# Fitting a nanobody to ribosomal protein L23a

The nanobody covers a patch of ribosomal protein L23a where a strand runs beside a helix, close to the end of the chain. Nonpolar side chains lie among charged and polar ones on this surface.

Target sequence: MKKIEDNNTLVFIVEVKANKHQIKQAVKKLYDIDVAKVNTLIRPDGEKKAYVRLTPDYDALDVANKIGII

Starting nanobody: QVQLVESGGGLVQTGGSLRLSCAASGRTSSLLLMGWFRQAPGKEREFVSSILLSIGKTFYANSVKGRFTISRDNAKNTVYLQMNSLKAEDTAVYYCAATDKLILPEDMNSSYSYWGQGTQVTVSS

Backbone model:
Amino acid sequence: MKKIEDNNTLVFIVEVKANKHQIKQAVKKLYDIDVAKVNTLIRPDGEKKAYVRLTPDYDALDVANKIGII
Amino acid sequence: QVQLVESGGGLVQTGGSLRLSCAASGRTSSLLLMGWFRQAPGKEREFVSSILLSIGKTFYANSVKGRFTISRDNAKNTVYLQMNSLKAEDTAVYYCAATDKLILPEDMNSSYSYWGQGTQVTVSS
Repeated sequence: MKKIEDNNTLVFIVEVKANKHQIKQAVKKLYDIDVAKVNTLIRPDGEKKAYVRLTPDYDALDVANKIGII
Repeated sequence: QVQLVESGGGLVQTGGSLRLSCAASGRTSSLLLMGWFRQAPGKEREFVSSILLSIGKTFYANSVKGRFTISRDNAKNTVYLQMNSLKAEDTAVYYCAATDKLILPEDMNSSYSYWGQGTQVTVSS
């Protein structure tokens, strides 16, 4: 599964019931990183993915390595 | 899928110590969090402790802070719960849990995808 997308964005699997605000707060609380924007998408298989764009002072690849998701 | 196997439960006196282990097997590389929950007779299951597997950040319920320590051994896909200064209210079935999802902190009981069968911890005076 691809964990990094264009535009400084990390990809997470989330519970379907989670809204964008909850996802933003969870990322900040768990990993202590600032989030610019969250977009979500429910795949045909029922899995919800969150596309979490980081603020410009973060680099998605560096963060992904630091938090061990790649 | 992921299988979780707990061990280390038992009978211990108040003030004593016990160490629980939870070994994960199967498709463990996608796991983000592992942790411990407990359920006393007649009560709802409650969060005890969890650890972010990649970076080692730990979380504790207020009732166990300072007494319990969660740790991990990445080479063995195992997490441990060191329980010190045990009290009668710590008596419960302790469950290991794991998830590959980004969880909401307030949803600790409902968010974890995989659960062990539980191990009994009994603290007597």

Nothing here has been measured: all structures and effects on binding come from computation. Residues are numbered sequentially along each chain, without an antibody numbering scheme. Every mutation is in the binder, and each variant is compared with its parent, the best design so far.

## 1. L32F+K101Y+P105E

In CDR1, L32 grazes target Y31 and I69. In CDR3, K101 rests against target I13, and P105 against target A26 and K29. Computed binding goes down sharply, and the parent stays. No reliable binding pose emerges, and the three mutations cannot be judged separately.

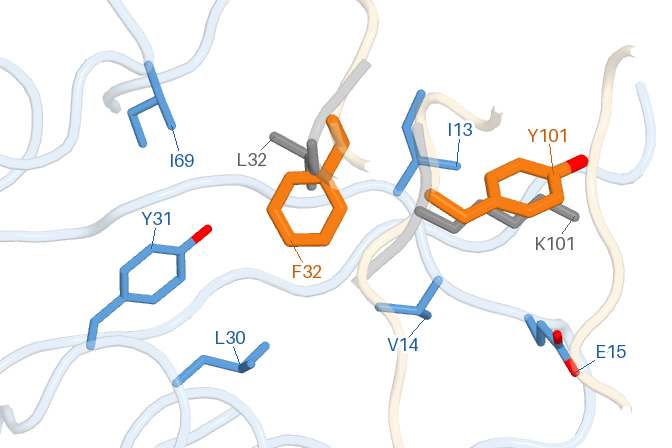
K101Y and L32F near target I13, Y31 and I69, with old side chains gray, new ones orange and target residues blue. Each close-up shows one of several predicted models, with close polar atoms joined by dashes; some don't hold up in repeat predictions, and the text doesn't count them.

## 2. L104S

CDR3 residue L104 lies against target Q22. Serine leaves computed binding about the same and is not kept. It only brushes target A26 and K29, while binder K101 gains contact with target E15. A large side chain seems unnecessary at 104.

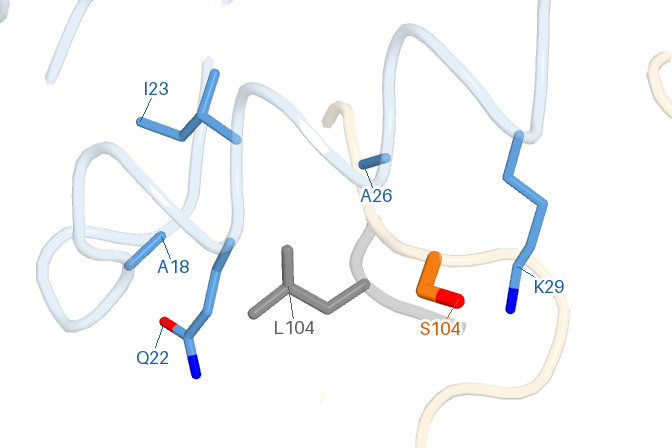
L104S beside target Q22, A26 and K29.

## 3. L32F+L102Y

Binder L32 skims target Y31 and I69, whereas L102 in CDR3 nestles among target F12, V14, A26 and L30, its backbone hydrogen-bonded to that of target I13. The pair is expected to hurt badly and is dropped. The complex cannot be placed with confidence. Tyrosine may be too bulky for this nonpolar pocket, though L32F could also be responsible.

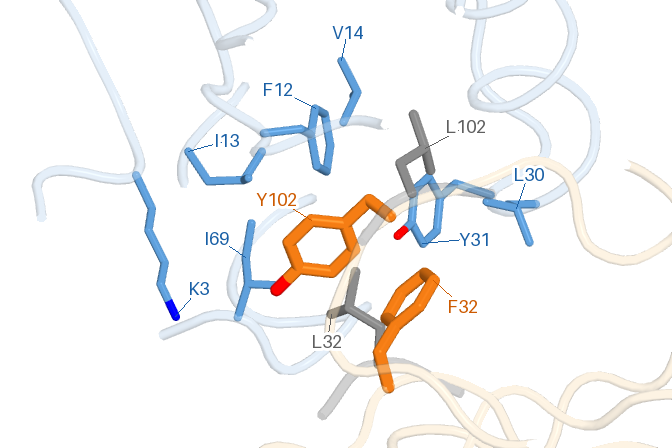
L102Y and L32F with target F12, V14, L30 and Y31.

## 4. S110W

S110, in CDR3, has only glancing contact with target E15 and K17. By the score, the variant is level with the parent, which remains. Tryptophan settles against target E15, and binder L104 reaches target Q25 and K29, so added contact need not improve a prediction.

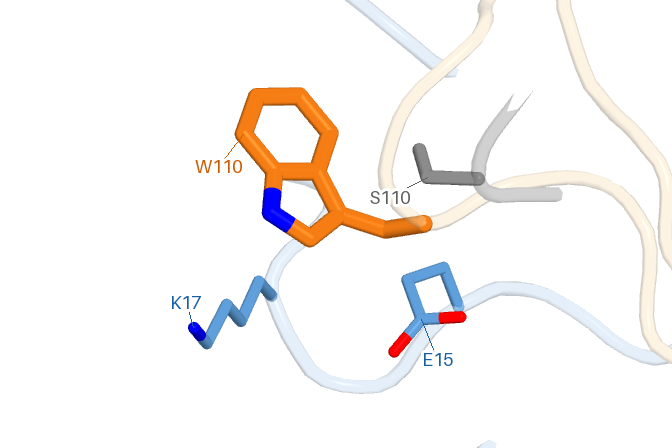
S110W next to target E15 and K17.

## 5. L32I+L102R

These mutations replace L32, at the fringe of target Y31 and I69, and L102, in the pocket by target F12 and V14. The variant is far inferior by the score and is discarded. It has no dependable pose. Burying arginine's charge among nonpolar residues is a plausible cost, although its effect is not isolated from L32I.

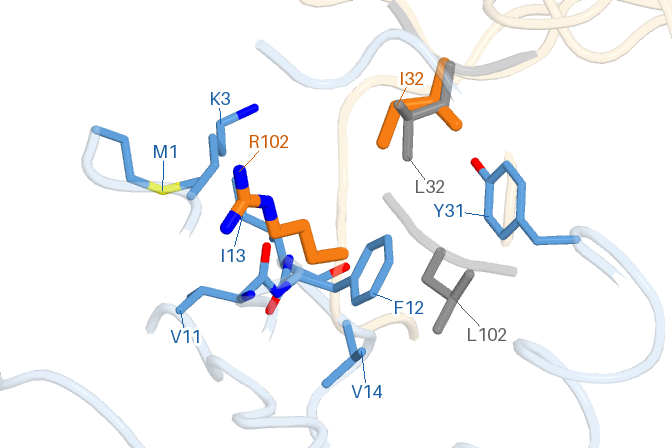
L102R and L32I overlaid on the parent's pose, near target F12, V14 and Y31.

## 6. I55M+S110E

In CDR2, I55 leans on target Y31 and I67; in CDR3, S110 brushes target E15 and K17. Computed binding goes up, and this variant becomes the parent. M55 keeps the same partners, and E110 just reaches target E15. Binder L104 gains target Q25 and K29, while L102 loses target L30. Flexible methionine may fit its nonpolar neighbours better than branched isoleucine, but either mutation could account for the gain.

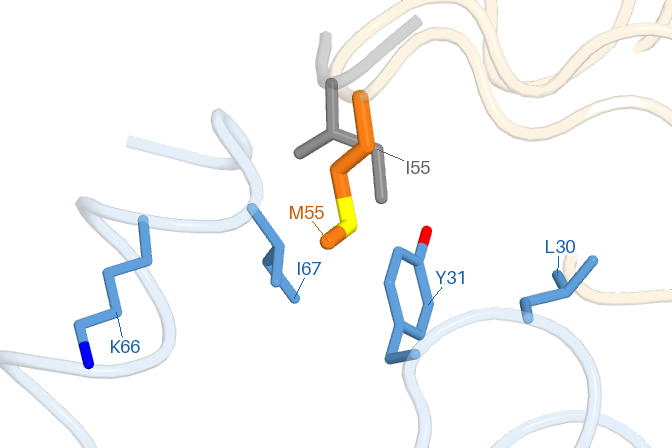
I55M alongside target Y31 and I67.

## 7. S111Y

CDR3 residue S111 hydrogen-bonds to target E15. Tyrosine is expected to hurt, so serine stays. The ring lies against target E15 without that hydrogen bond, and binder K101 forms a salt bridge to the same glutamate. The position may have little tolerance for bulk.

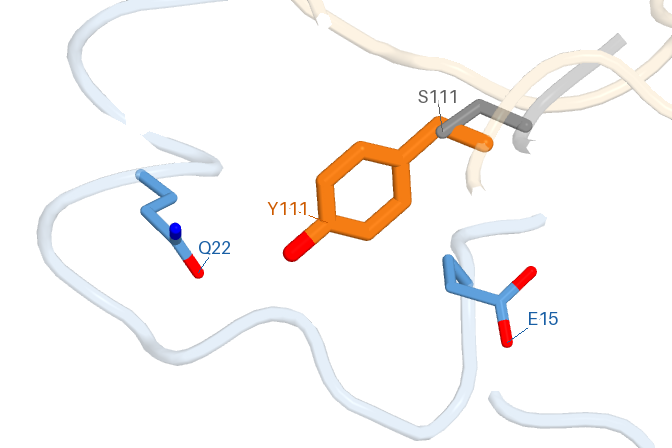
S111Y with target E15 and Q22.

## 8. F59Y+D100S+L104W

F59 in CDR2 covers target K29 and L30. In CDR3, D100 grazes target I13, and L104 lies along target Q25, A26 and K29. Computed binding hardly moves, and the parent is retained. All three positions keep their partners, while binder K57 hydrogen-bonds to the backbone of target L30 and L102 regains contact with that residue. Tyrosine probably preserves what the ring at 59 provides.

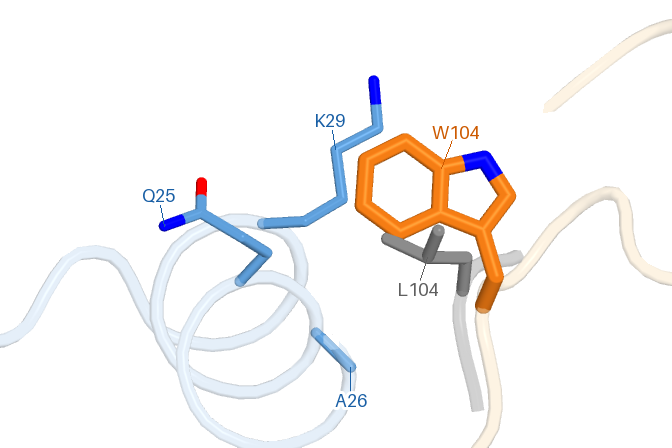
L104W beside target Q25, A26 and K29.

## 9. M55L+F59M+D107E

Binder M55 meets target Y31 and I67, F59 meets target K29 and L30, and D107 in CDR3 sits near the similarly charged target E15. Together the mutations are expected to hurt greatly, and none is kept. L55 holds the same partners, but neither M59 nor E107 maintains contact, and binder L33 loses target L30. Removal of the aromatic ring is a likely cause, though not an isolated one.

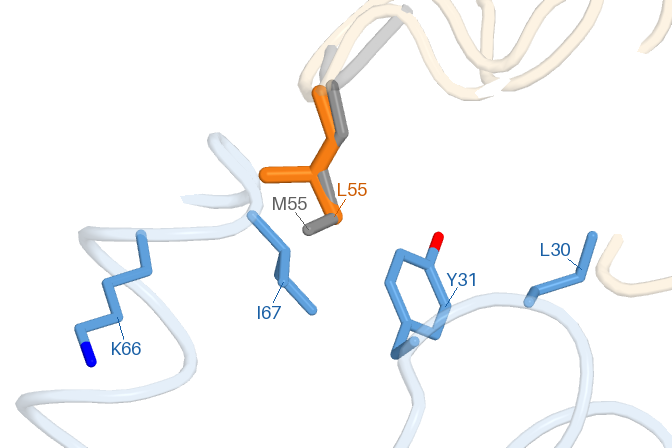
M55L near target Y31 and I67.

## 10. F59Q

Here only F59, lying over target K29 and L30, changes. Computed binding goes down steeply, leaving the parent in place. No trustworthy pose is found. Polar glutamine presumably cannot replace a broad ring against the target's leucine and the hydrocarbon stem of its lysine.

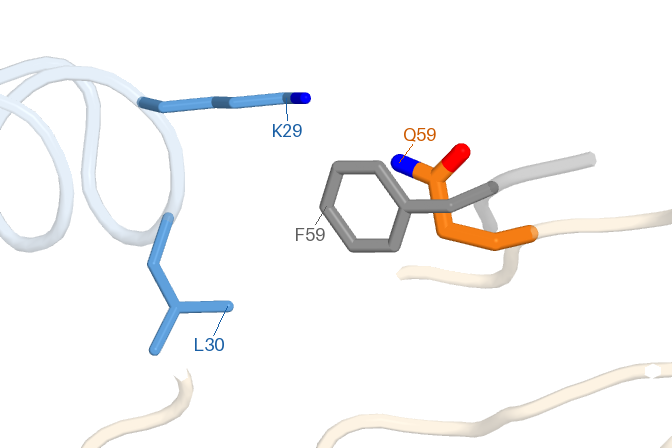
F59Q with target K29 and L30.

## 11. Y112G

Y112, in CDR3, makes no lasting contact with the target. The glycine variant is superior by the score and becomes the parent. G112 makes none either, and binder K57 loses a salt bridge to target D32. The contacts do not explain the gain; glycine may let the loop adopt a more suitable shape.

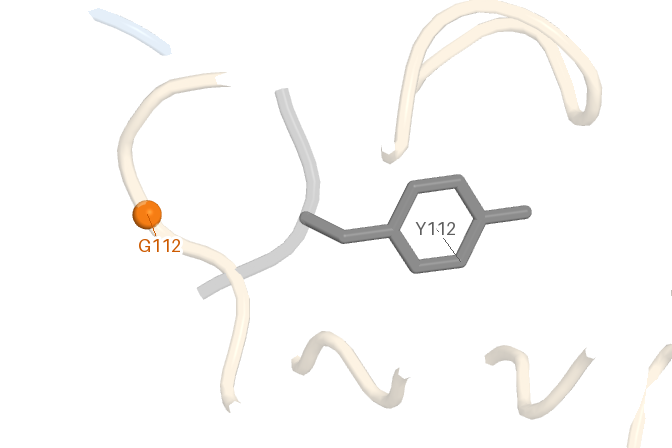
Y112G with the earlier binder overlaid on the variant's pose, and no target residue near enough to draw.

## 12. K57R+L104A

K57 in CDR2 hydrogen-bonds to the backbone of target K29, and L104 rests on target Q25, A26 and K29. The pair is expected to make little difference and is not adopted. R57 bonds to the backbone of target L30 instead, and A104 only skims the helix. Binder E106 gains a salt bridge to target K29 and L102 regains target L30, perhaps offsetting any loss.

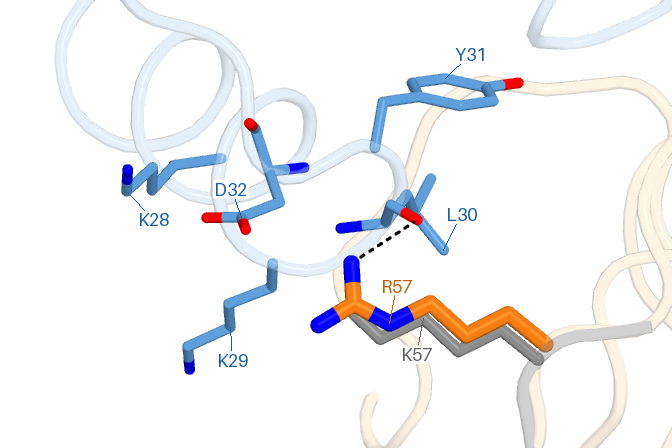
K57R beside target K29, L30 and D32.

## 13. L33R+L102V

L33 in CDR1 contacts target L30, while L102 sits among target F12, V14, A26 and V27. By the score this variant is greatly inferior, and the parent stands. V102 keeps the backbone bond to target I13 but loses target V14. R33 still meets target L30, and binder L104 loses target Q25 and K29. An underfilled pocket, a charge beside a nonpolar surface, or both may be responsible.

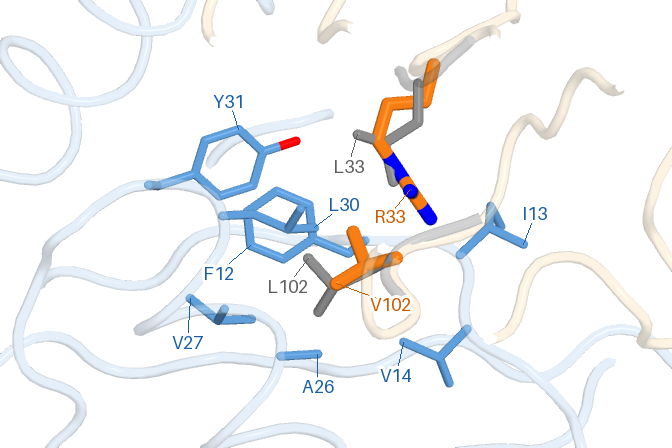
L102V and L33R among target F12, V14, A26, V27 and L30.

## 14. I103F+P105D

In CDR3, I103 lightly contacts target E15, A26 and L30, and P105 presses against target K29 and L30. Computed binding goes down a long way, so both mutations are dropped. The pose is too uncertain to interpret. Aspartate may sacrifice proline's rigidity and nonpolar contact, or phenylalanine may crowd the loop.

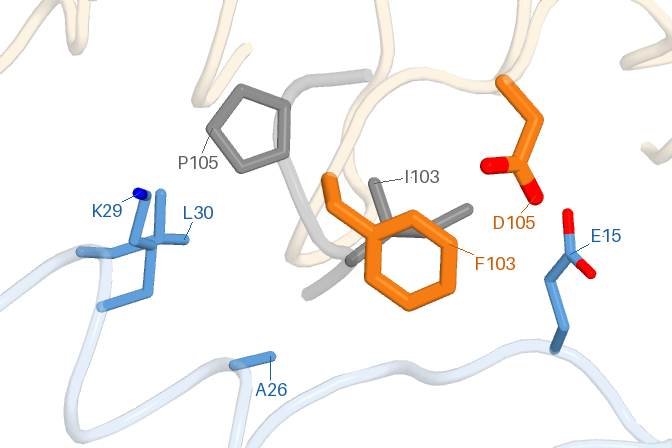
P105D and I103F overlaid on the parent's pose, near target E15, A26, K29 and L30.

## 15. S54A+E110T+S111P

S54 in CDR2 hydrogen-bonds to the backbone of target I67; E110 and S111 now only graze target E15. The combination is expected to help and is carried forward. A54 fits against target G68, T110 hydrogen-bonds to target E15, and P111 has no persistent contact. Replacing a like charge with a hydrogen-bond donor plausibly suits the target's glutamate, and proline may steady the loop, but the credit cannot be divided.

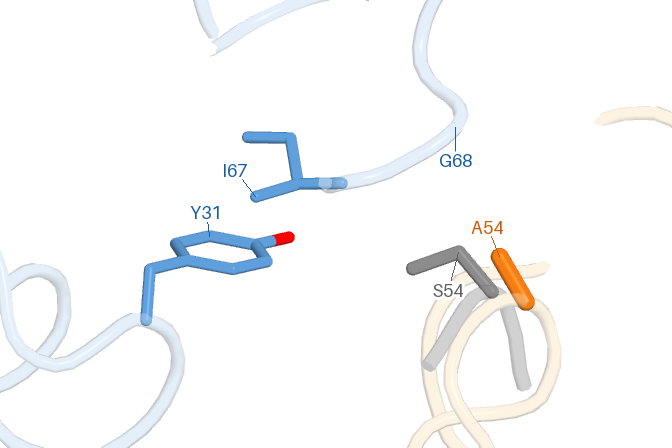
S54A near target Y31, I67 and G68.

## 16. L33I+F59I

Binder L33 and F59 both lean on target L30, with F59 also covering target K29. The variant is markedly inferior by the score and is set aside. Both isoleucines scarcely reach target L30. Binder P105 loses target K29 and T110 loses its hydrogen bond, although E106 gains a salt bridge to target K29. Side chains that branch near the backbone probably cover this helix poorly.

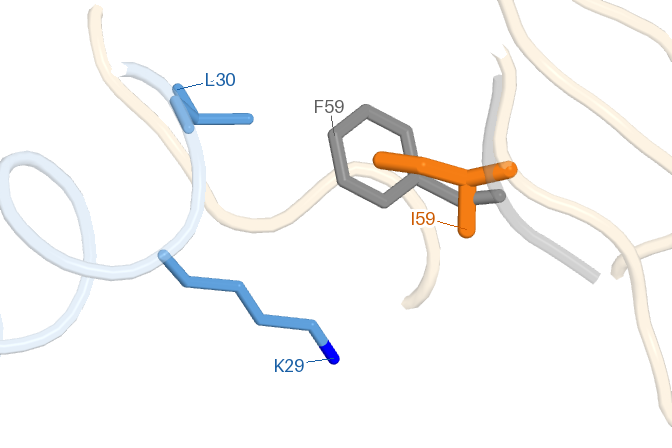
F59I beside target K29 and L30.

## The resulting design

Variant 15 is the best overall, carrying S54A+I55M+S110T+S111P+Y112G relative to the start. Its computed binding is far above that of the starting nanobody, and its interface is predicted with confidence.

Final sequence: QVQLVESGGGLVQTGGSLRLSCAASGRTSSLLLMGWFRQAPGKEREFVSSILLAMGKTFYANSVKGRFTISRDNAKNTVYLQMNSLKAEDTAVYYCAATDKLILPEDMNTPGSYWGQGTQVTVSS

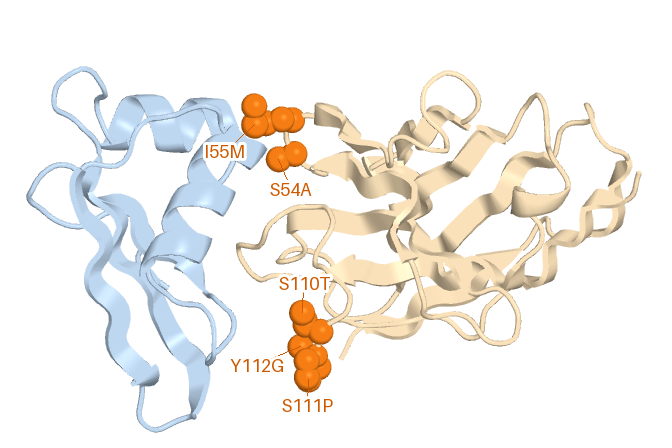
The whole final complex, with the target pale blue, the binder pale orange and side chains that differ from the start as orange spheres.

## What this target wants from a binder

The predictions favor a closely fitted nonpolar core. Leucine at binder 102 fills the pocket of target F12, V14, A26 and V27 while pairing its backbone with target I13. An aromatic ring at binder 59 covers target K29 and L30, with binder L33, L52 and P105 also gathered around that leucine. Methionine at 55 suits target Y31 and I67.

Around this core, the favored combination has alanine at 54, a basic residue at 57 bonding to the target backbone, threonine at 110 facing target E15, and proline and glycine at 111 and 112. Position 104 accepts both small and large side chains.

The predictions argue against losing the ring at 59 or placing tyrosine at 111. Variants that alter L32, L33, L102 or P105 also fare poorly, though each carries more than one mutation. Extra salt bridges at the rim do not appear to make up for a disturbed core.